Minibinder design against a C-type lectin domain-containing protein

The target is a C-type lectin domain-containing protein from Cherax quadricarinatus.

Target sequence: MLFGVLTSPAWASNECHAPFELLLDEFCVHVKVTAPPEGSGQPLRWAEARAECIKLGGDLAVVGRTEKLQAISHYIDKSLPAWASKFIFWAGGHRIGSSPWKWTNGRQINLKSHVWTPSRPDKTTENRYTMVVPVDEVYNRFYLQDYREDQVAPAFICEKGES

Starting minibinder: MRIDLELVRRSIREGLEFAGYPDIRDLRLVELSRDGLTAVFEVIASSPTGTRTFRVVVVFDPRDNLYTFRLYNERGDIIFMWVLPRVRR

Structure prediction before any mutation:
Amino acid sequence: MLFGVLTSPAWASNECHAPFELLLDEFCVHVKVTAPPEGSGQPLRWAEARAECIKLGGDLAVVGRTEKLQAISHYIDKSLPAWASKFIFWAGGHRIGSSPWKWTNGRQINLKSHVWTPSRPDKTTENRYTMVVPVDEVYNRFYLQDYREDQVAPAFICEKGES
Amino acid sequence: MRIDLELVRRSIREGLEFAGYPDIRDLRLVELSRDGLTAVFEVIASSPTGTRTFRVVVVFDPRDNLYTFRLYNERGDIIFMWVLPRVRR
Repeated sequence: MLFGVLTSPAWASNECHAPFELLLDEFCVHVKVTAPPEGSGQPLRWAEARAECIKLGGDLAVVGRTEKLQAISHYIDKSLPAWASKFIFWAGGHRIGSSPWKWTNGRQINLKSHVWTPSRPDKTTENRYTMVVPVDEVYNRFYLQDYREDQVAPAFICEKGES
Repeated sequence: MRIDLELVRRSIREGLEFAGYPDIRDLRLVELSRDGLTAVFEVIASSPTGTRTFRVVVVFDPRDNLYTFRLYNERGDIIFMWVLPRVRR
């Protein structure tokens, strides 16, 4: 009955189990690198990265709020300082065909959100997946951008307990 | 704005080093698009198992002021990607 006693939604905001860490007293997030120099494997496609997050008990992260993106950005800078300005990270936004963009939790993505690079998402229907990418703009260090299925990233952002 | 080839060459060497190929024997521009926003480089690198040939495709997006680099092996598979943002002042 452990889950039942503390099933109120606060468990994601107060405690995170390894390898997840608590950000903003609210989000359980894990940033994983699979490619050199930090990892020993290879860059992954979006679906492969999602599978890794699911193995850890979460999913690819929902990054639809500016404050959350900024907290994740700070965490990345602290955790990966040597390459923070060059790494790209799969996130939980995706689409199927011409369908609306959705997060892994099924919620529709706000295309006017400031988490997007101002030029994104692109008009093309070839882009199916989202990454967090360093763009060095005035308001955010990292932004959401849309990418094709055949592209790879050395890293990805997992989240546990997001509803 | 167009690709800054000197900046790109430095970033390619850094990216190759991070991908595990620090010993670059040759880095040659083989294609530059008419708009100057896409460049293709051929890279010859030494490794413990012999000489390796790679291609790096560089795309500059002036809307985002961002370079994106894709590293391809001899078979044409993408084996690494990285970016280089340009600081605006």

Every structure and binding outcome here comes from computation rather than experiment.

Trial 1. The Leu66→Tyr variant looks, in prediction, like neither a better nor a worse binder than the parent sequence. Leu66, on binder strand 4, only grazes target Val133, Pro134 and Gln145, whereas tyrosine rests against Val135 and hydrogen-bonds to Gln145. Binder Pro85 and Arg86 gain contacts, but binder Phe80 loses target Pro43 and binder Met81 loses Gln151. These changes may cancel out, and Leu66 stays.

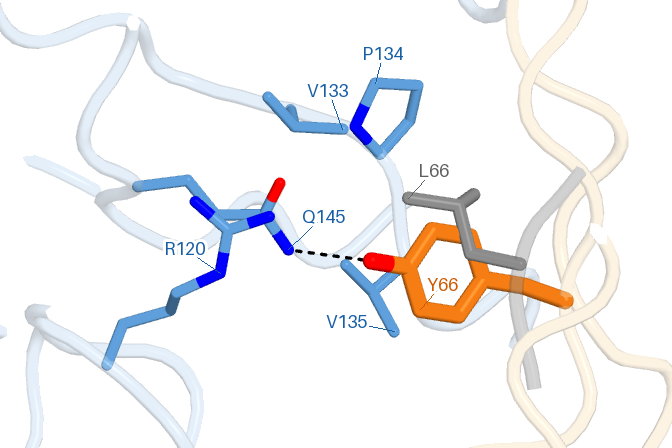
Leu66→Tyr with target Arg120, Val133, Pro134, Val135 and Gln145, showing the old side chain in gray, the new one in orange and target residues in blue. Each close-up shows one of several predicted models, with close polar atoms joined by dashes; the discussion ignores those that don't recur across predictions.

Trial 2. Asp64→Ser is predicted to yield a looser binder. From a binder loop, Asp64 lies against target Thr117, hydrogen-bonds to Ser119 and Gln145, and forms a salt bridge with Arg120. Serine merely brushes Thr117 and Val135, and binder Val83 loses target Val133. This polar patch seems to need the reach and charge of the carboxylate, so Asp64 is kept.

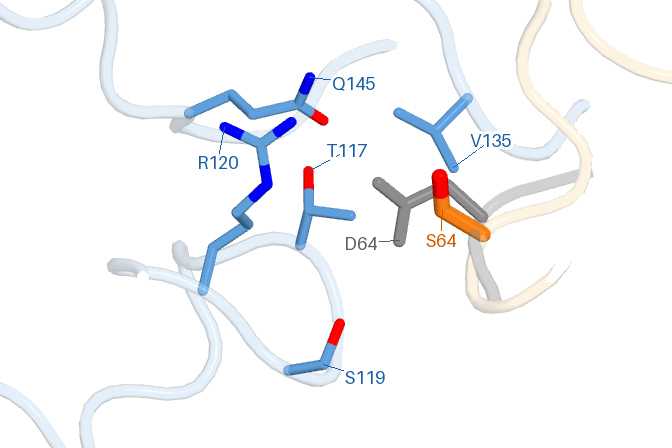
Asp64→Ser with target Thr117, Ser119, Arg120, Val135 and Gln145.

Trial 3. Phe18→Trp probably leaves the binder holding the target less tightly, by prediction. Phe18, on binder helix 1, sits against target Pro37 and Trp83. With tryptophan the binder adopts a different pose, and the new ring meets Pro36 and Pro43 instead. The indole may be too bulky for the original site. The mutation is dropped.

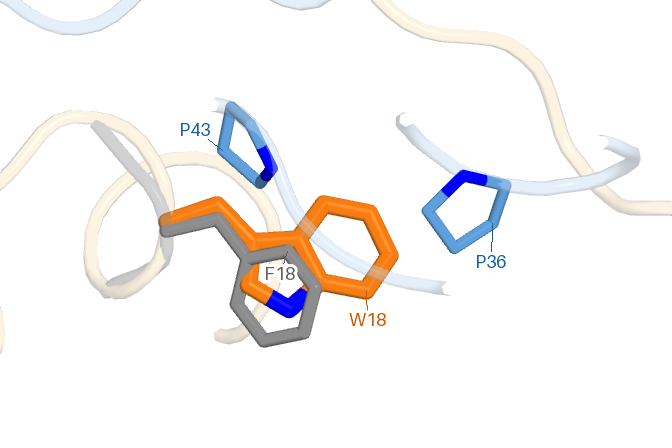
Phe18→Trp with target Pro36 and Pro43, the old binder laid onto the new pose.

Trial 4. The Val83→Gln variant is expected to be far less able to bind the target, and no reliable pose emerges. On binder strand 5, Val83 makes a backbone-to-backbone hydrogen bond with target Lys86 and nestles among Ile88, Val133 and Pro134. A compact, branched side chain suits both a strand and these nonpolar neighbours, while glutamine is probably too long and polar. Val83 stays.

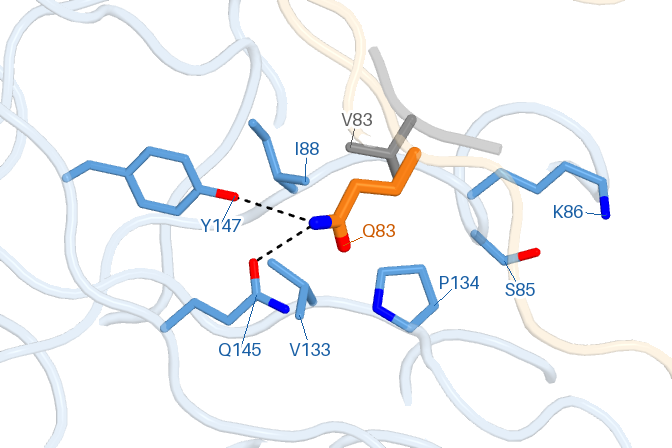
Val83→Gln with target Ser85, Lys86, Ile88, Val133, Pro134, Gln145 and Tyr147.

Trial 5. The binder bearing Pro85→Trp is modelled to engage the target less tightly than the parent sequence does. Pro85, also on strand 5, lies against target Pro134 and Val135. Tryptophan reaches Thr117, Val135 and Tyr143 and adds a backbone hydrogen bond with Asp136. However, binder Phe18 loses target Pro37, binder Arg63 loses Ser119, and binder Asp64 loses its bond to Gln145. Making room for the ring apparently costs more than it returns, and Pro85 is retained.

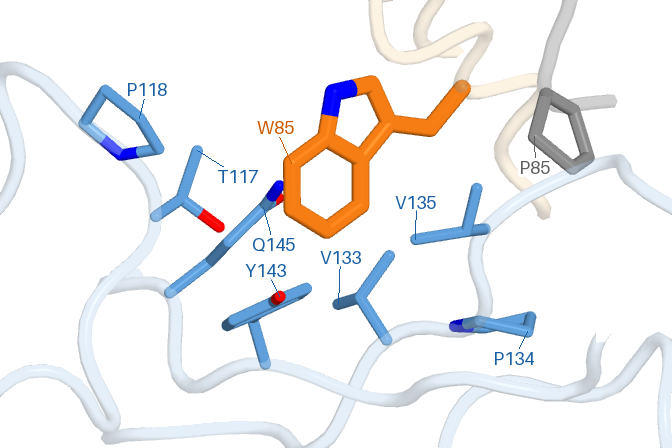
Pro85→Trp with target Thr117, Pro118, Val133, Pro134, Val135, Tyr143 and Gln145.

Trial 6. The Phe80→Val variant looks about equal to the parent sequence in predicted binding. Phe80, on strand 5, contacts target Ala35, Pro43 and Pro154, while valine only skims Pro36, Pro37 and Trp83. Binder Asp61 gains a salt bridge with target Arg120 and binder Trp82 settles against Lys86, although binder Val83 and Pro85 each give up some packing. Either the phenyl ring contributes little or the gains make up for its loss. Phe80 remains.

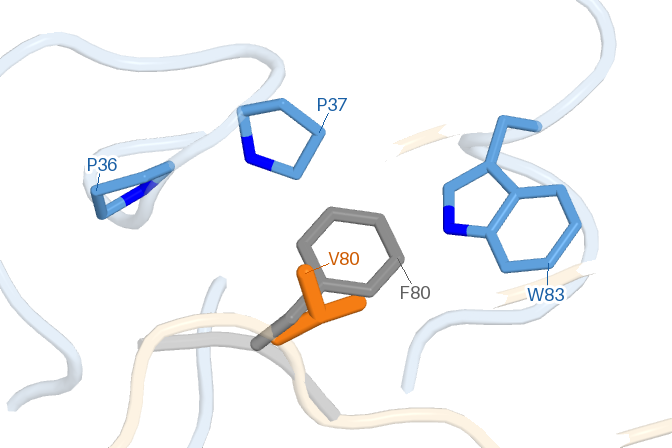
Phe80→Val with target Pro36, Pro37 and Trp83, the old binder laid onto the new pose.

Trial 7. Arg63→Leu yields what is computed to be a looser binder, with no dependable placement on the target. Arg63, in the binder loop beside Asp64, leans on target Ser119. That modest contact does not fully explain the result, though a long, positive side chain may suit this polar loop better than a nonpolar one. The mutation is not kept.

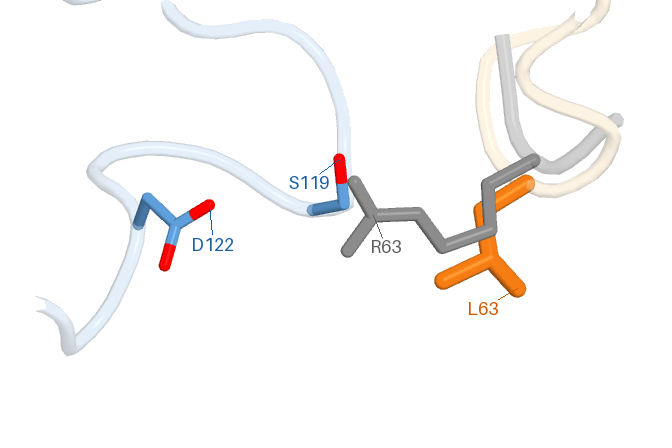
Arg63→Leu with target Ser119 and Asp122.

Trial 8. Val83→Trp is predicted to leave the binder gripping the target far less tightly, and the complex cannot be modelled with confidence. Tryptophan is largely nonpolar, so hydrophobicity alone does not replace the fit of valine against target Ile88, Val133 and Pro134. Together with the glutamine result, this suggests a site with little room for a larger side chain. Val83 stays.

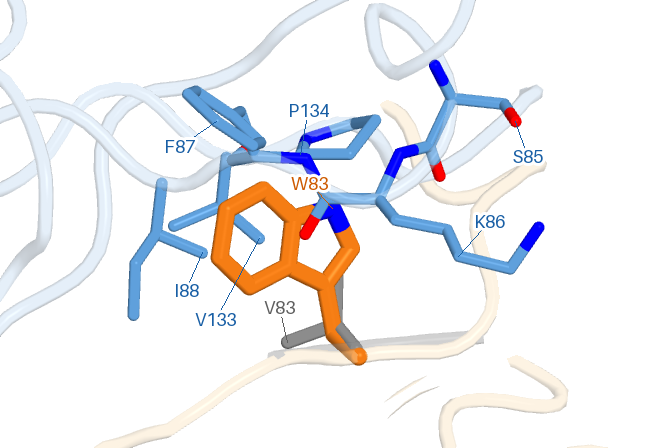
Val83→Trp with target Ser85, Lys86, Phe87, Ile88, Val133 and Pro134, the variant laid onto the earlier design's pose.

Trial 9. The Arg63→Glu variant is expected to be much less able to bind, and its pose is uncertain. Like leucine, glutamate removes the arginine that rests on target Ser119. It also puts a negative charge next to binder Asp64 and in the neighbourhood of target Asp122, which could explain why the penalty is larger. Arg63 is retained.

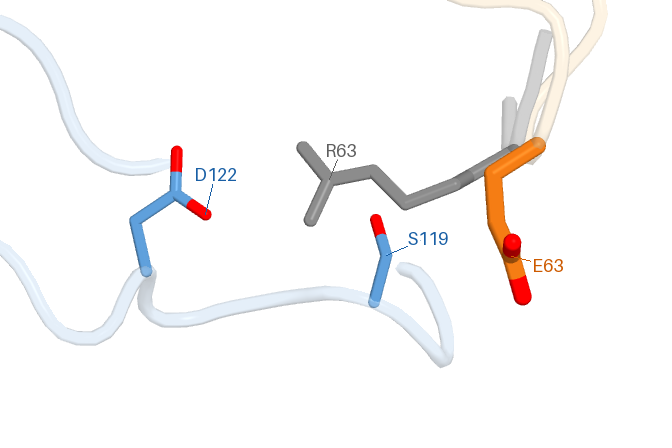
Arg63→Glu with target Ser119 and Asp122, the variant laid onto the earlier design's pose.

Trial 10. The binder bearing Glu14→Arg is predicted to engage the target far less tightly than the parent sequence does, and it finds no trustworthy pose. Glu14, on helix 1, forms a salt bridge with target Lys86. Reversing the charge removes that pairing and would set two positive groups together, the likely cause of the loss. Glu14 stays.

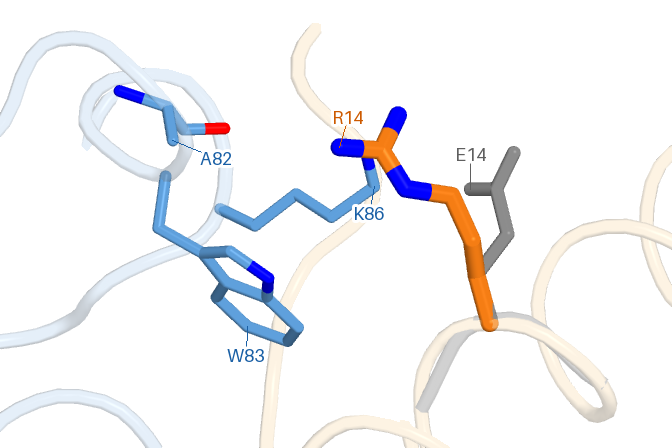
Glu14→Arg with target Ala82, Trp83 and Lys86, the variant laid onto the earlier design's pose.

Trial 11. The Arg88→Asp variant looks like a worse binder than the parent sequence in the model. Arg88, in the binder's C-terminal tail, has only glancing contact with target Glu137, and aspartate just brushes Val138. Such light contacts explain little, but the target loop carries both Asp136 and Glu137 and may disfavor an approaching negative charge. Arg88 is kept.

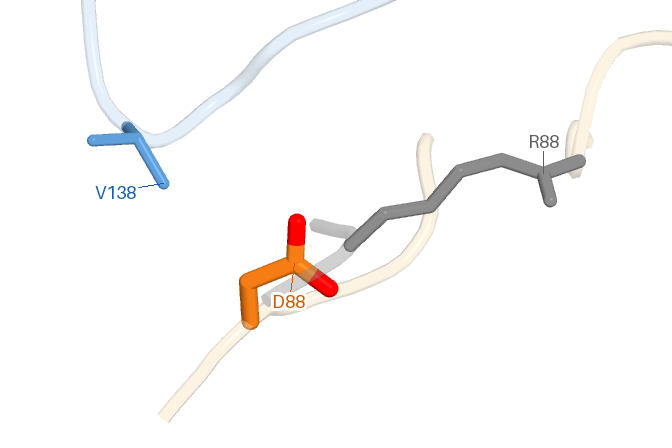
Arg88→Asp with target Val138, the old binder laid onto the new pose.

Trial 12. Phe80→Trp yields a binder predicted to be looser than the parent sequence. Tryptophan keeps the contacts with target Ala35 and Pro154 but loses Pro43, and binder Val83 slips away from target Val133. Since the much smaller valine is tolerated, extra bulk seems to buy nothing here and may disturb the seating of strand 5. The mutation is dropped.

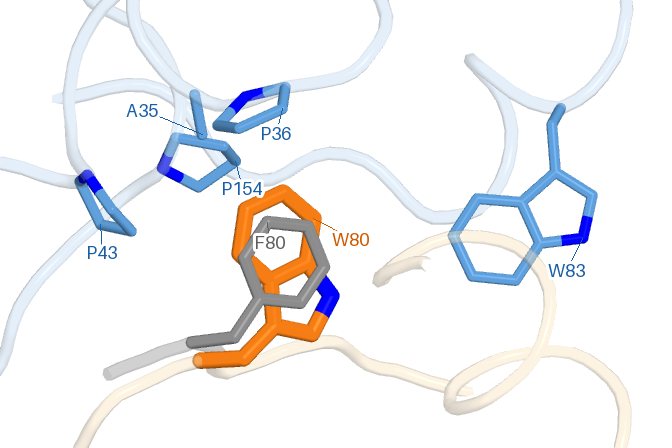
Phe80→Trp with target Ala35, Pro36, Pro43, Trp83 and Pro154.

Trial 13. Trp82→Asp probably leaves binding far weaker, as computed, and no convincing pose is found. Binder Trp82, on strand 5, makes only marginal contact with target Trp83 and Lys86, too little to account for the result. The ring may support the binder's own fold, and aspartate is poorly suited to strands, so the neighbouring Met81 and Val83 could lose their positioning. Trp82 stays.

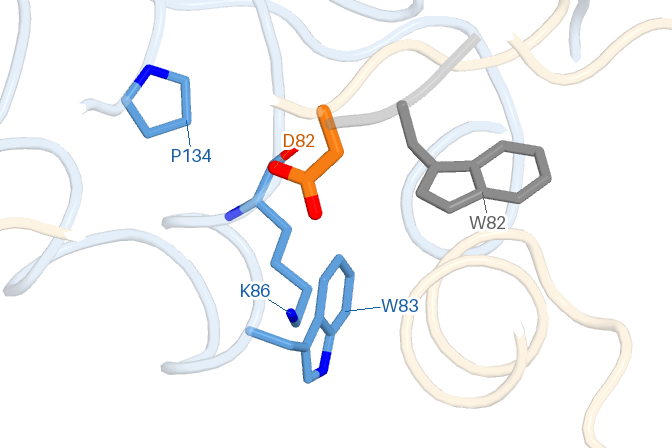
Trp82→Asp with target Trp83, Lys86 and Pro134.

Trial 14. The Phe80→Tyr variant is predicted to be far better able to bind the target. The ring still lies against target Pro43, and although packing with Ala35 and Pro154 recedes, the added hydroxyl can hydrogen-bond to the backbone of Pro36. Further hydrogen bonds appear across the interface, from binder Asp61 to target Ser119, from Arg63 to the Pro118 backbone, and from Asp64 to Thr117. A ring of similar size with a polar tip plausibly anchors the binder in a way that phenylalanine, valine and tryptophan do not. This variant becomes the parent sequence.

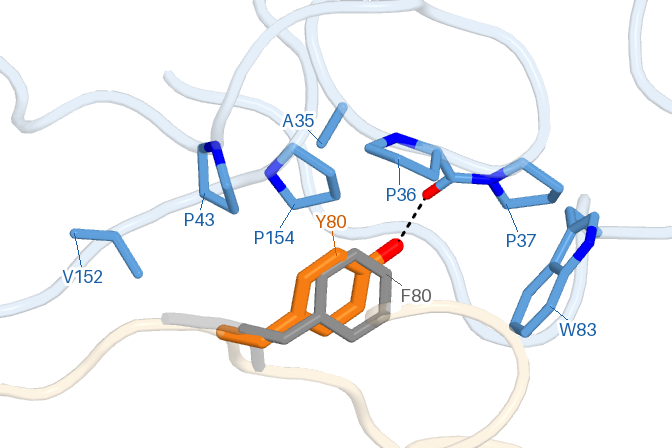
Phe80→Tyr with target Ala35, Pro36, Pro37, Pro43, Trp83, Val152 and Pro154.

Trial 15. The binder bearing Ile78→Leu is expected to engage the target less tightly than the new parent sequence does. Ile78, in the binder loop before strand 5, rests on target Asp150 and Gln151, whereas leucine shifts to Gln151 and Val152. The hydrogen bonds just gained by binder Asp61, Arg63 and Asp64 all disappear. Even moving a branch point seems enough to alter how the binder sits, and Ile78 is retained.

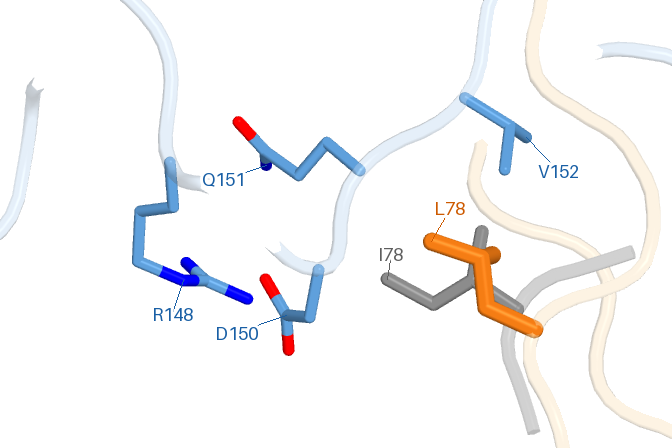
Ile78→Leu with target Arg148, Asp150, Gln151 and Val152.

Trial 16. The Leu66→Met variant looks like a far worse binder than the parent sequence in prediction. Methionine presses against target Val133 and Val135, which leucine only grazes, and binder Arg88 gains a salt bridge with Asp136. Binder Arg63, however, loses its bond to the Pro118 backbone, and binder Asp64 loses packing with Ser119. These losses do not readily explain so large a drop, but as with tyrosine, closer contact at this position brings no net benefit. Leu66 stays.

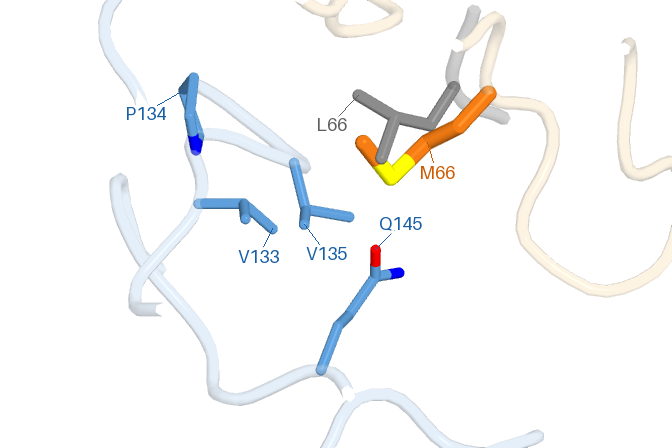
Leu66→Met with target Val133, Pro134, Val135 and Gln145.

Trial 17. Arg70→Glu is predicted to yield a tighter binder. Arg70, on strand 4, places its positive charge close to target Arg148. Glutamate forms a salt bridge with that arginine and also hydrogen-bonds to Gln151. Turning a repulsion into an attraction, with the other contacts intact, is the likely source of the gain. The mutation joins Tyr80 in the parent sequence.

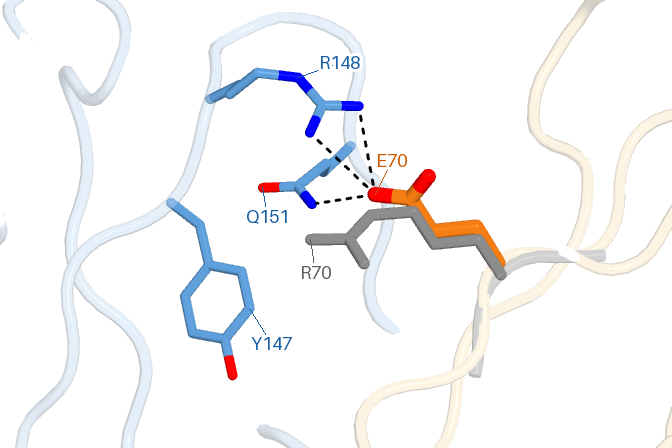
Arg70→Glu with target Tyr147, Arg148 and Gln151.

Trial 18. Phe18→Leu is expected to leave the binder holding the target about as tightly as before. Leucine keeps the contacts with target Pro37 and Trp83 and adds Phe87, while binder Val83 loses Val133. Taken with the tryptophan result, this suggests that the site needs a moderately sized hydrophobic group, which need not be aromatic. Phe18 is kept.

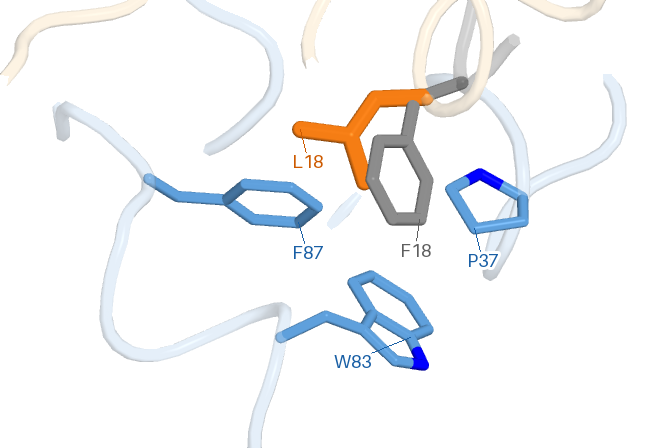
Phe18→Leu with target Pro37, Trp83 and Phe87.

The best design carries Phe80→Tyr and Arg70→Glu. It is predicted to bind far better than the starting minibinder, and its interface is modelled with confidence.

Final sequence: MRIDLELVRRSIREGLEFAGYPDIRDLRLVELSRDGLTAVFEVIASSPTGTRTFRVVVVFDPRDNLYTFELYNERGDIIYMWVLPRVRR

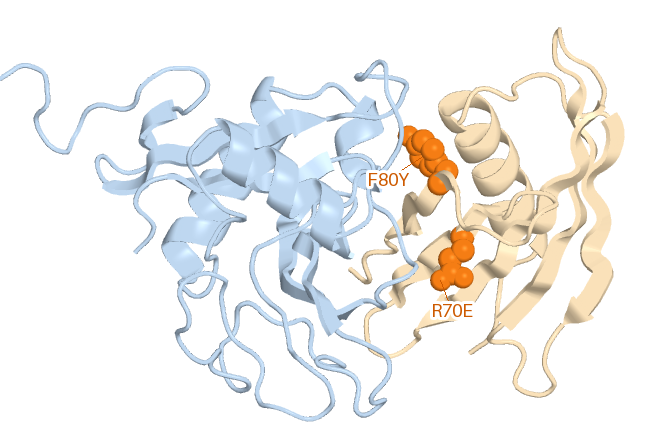
The whole final complex, with the target in pale blue, the binder in pale orange and the side chains that differ from the start as orange spheres.

Against this target, the predictions favor a closely fitted binder strand 5. It needs tyrosine at 80 to reach the target's Pro36 backbone while lying against Pro43 and Pro154, and a compact valine at 83 against target Ile88, Val133 and Pro134. Pro85 and the preceding loop's Ile78 are preferred to the replacements tried, as are Trp82 and strand 4's Leu66 despite their light contacts. Binder Met81 lies against target Ile88, Tyr147, Gln151 and Val152, but its role is untested. On helix 1, position 18 takes phenylalanine or leucine against target Pro37 and Trp83.

Around this core, the predictions favor matched charges and hydrogen bonds: binder Glu14 opposite target Lys86, Glu70 opposite Arg148, and Arg63 and Asp64 at the target loop from Thr117 to Arg120. The binder's tail appears best kept positive near target Asp136 and Glu137, where binder Arg86 forms a salt bridge. The predictions argue against positive charge at binder positions 14 and 70, negative charge at 63, 82 and 88, a long polar side chain at 83, and tryptophan at 18, 80, 83 or 85. Added local contact is no assurance of better predicted binding, especially when the binder's 61–64 segment loses hydrogen bonds in exchange.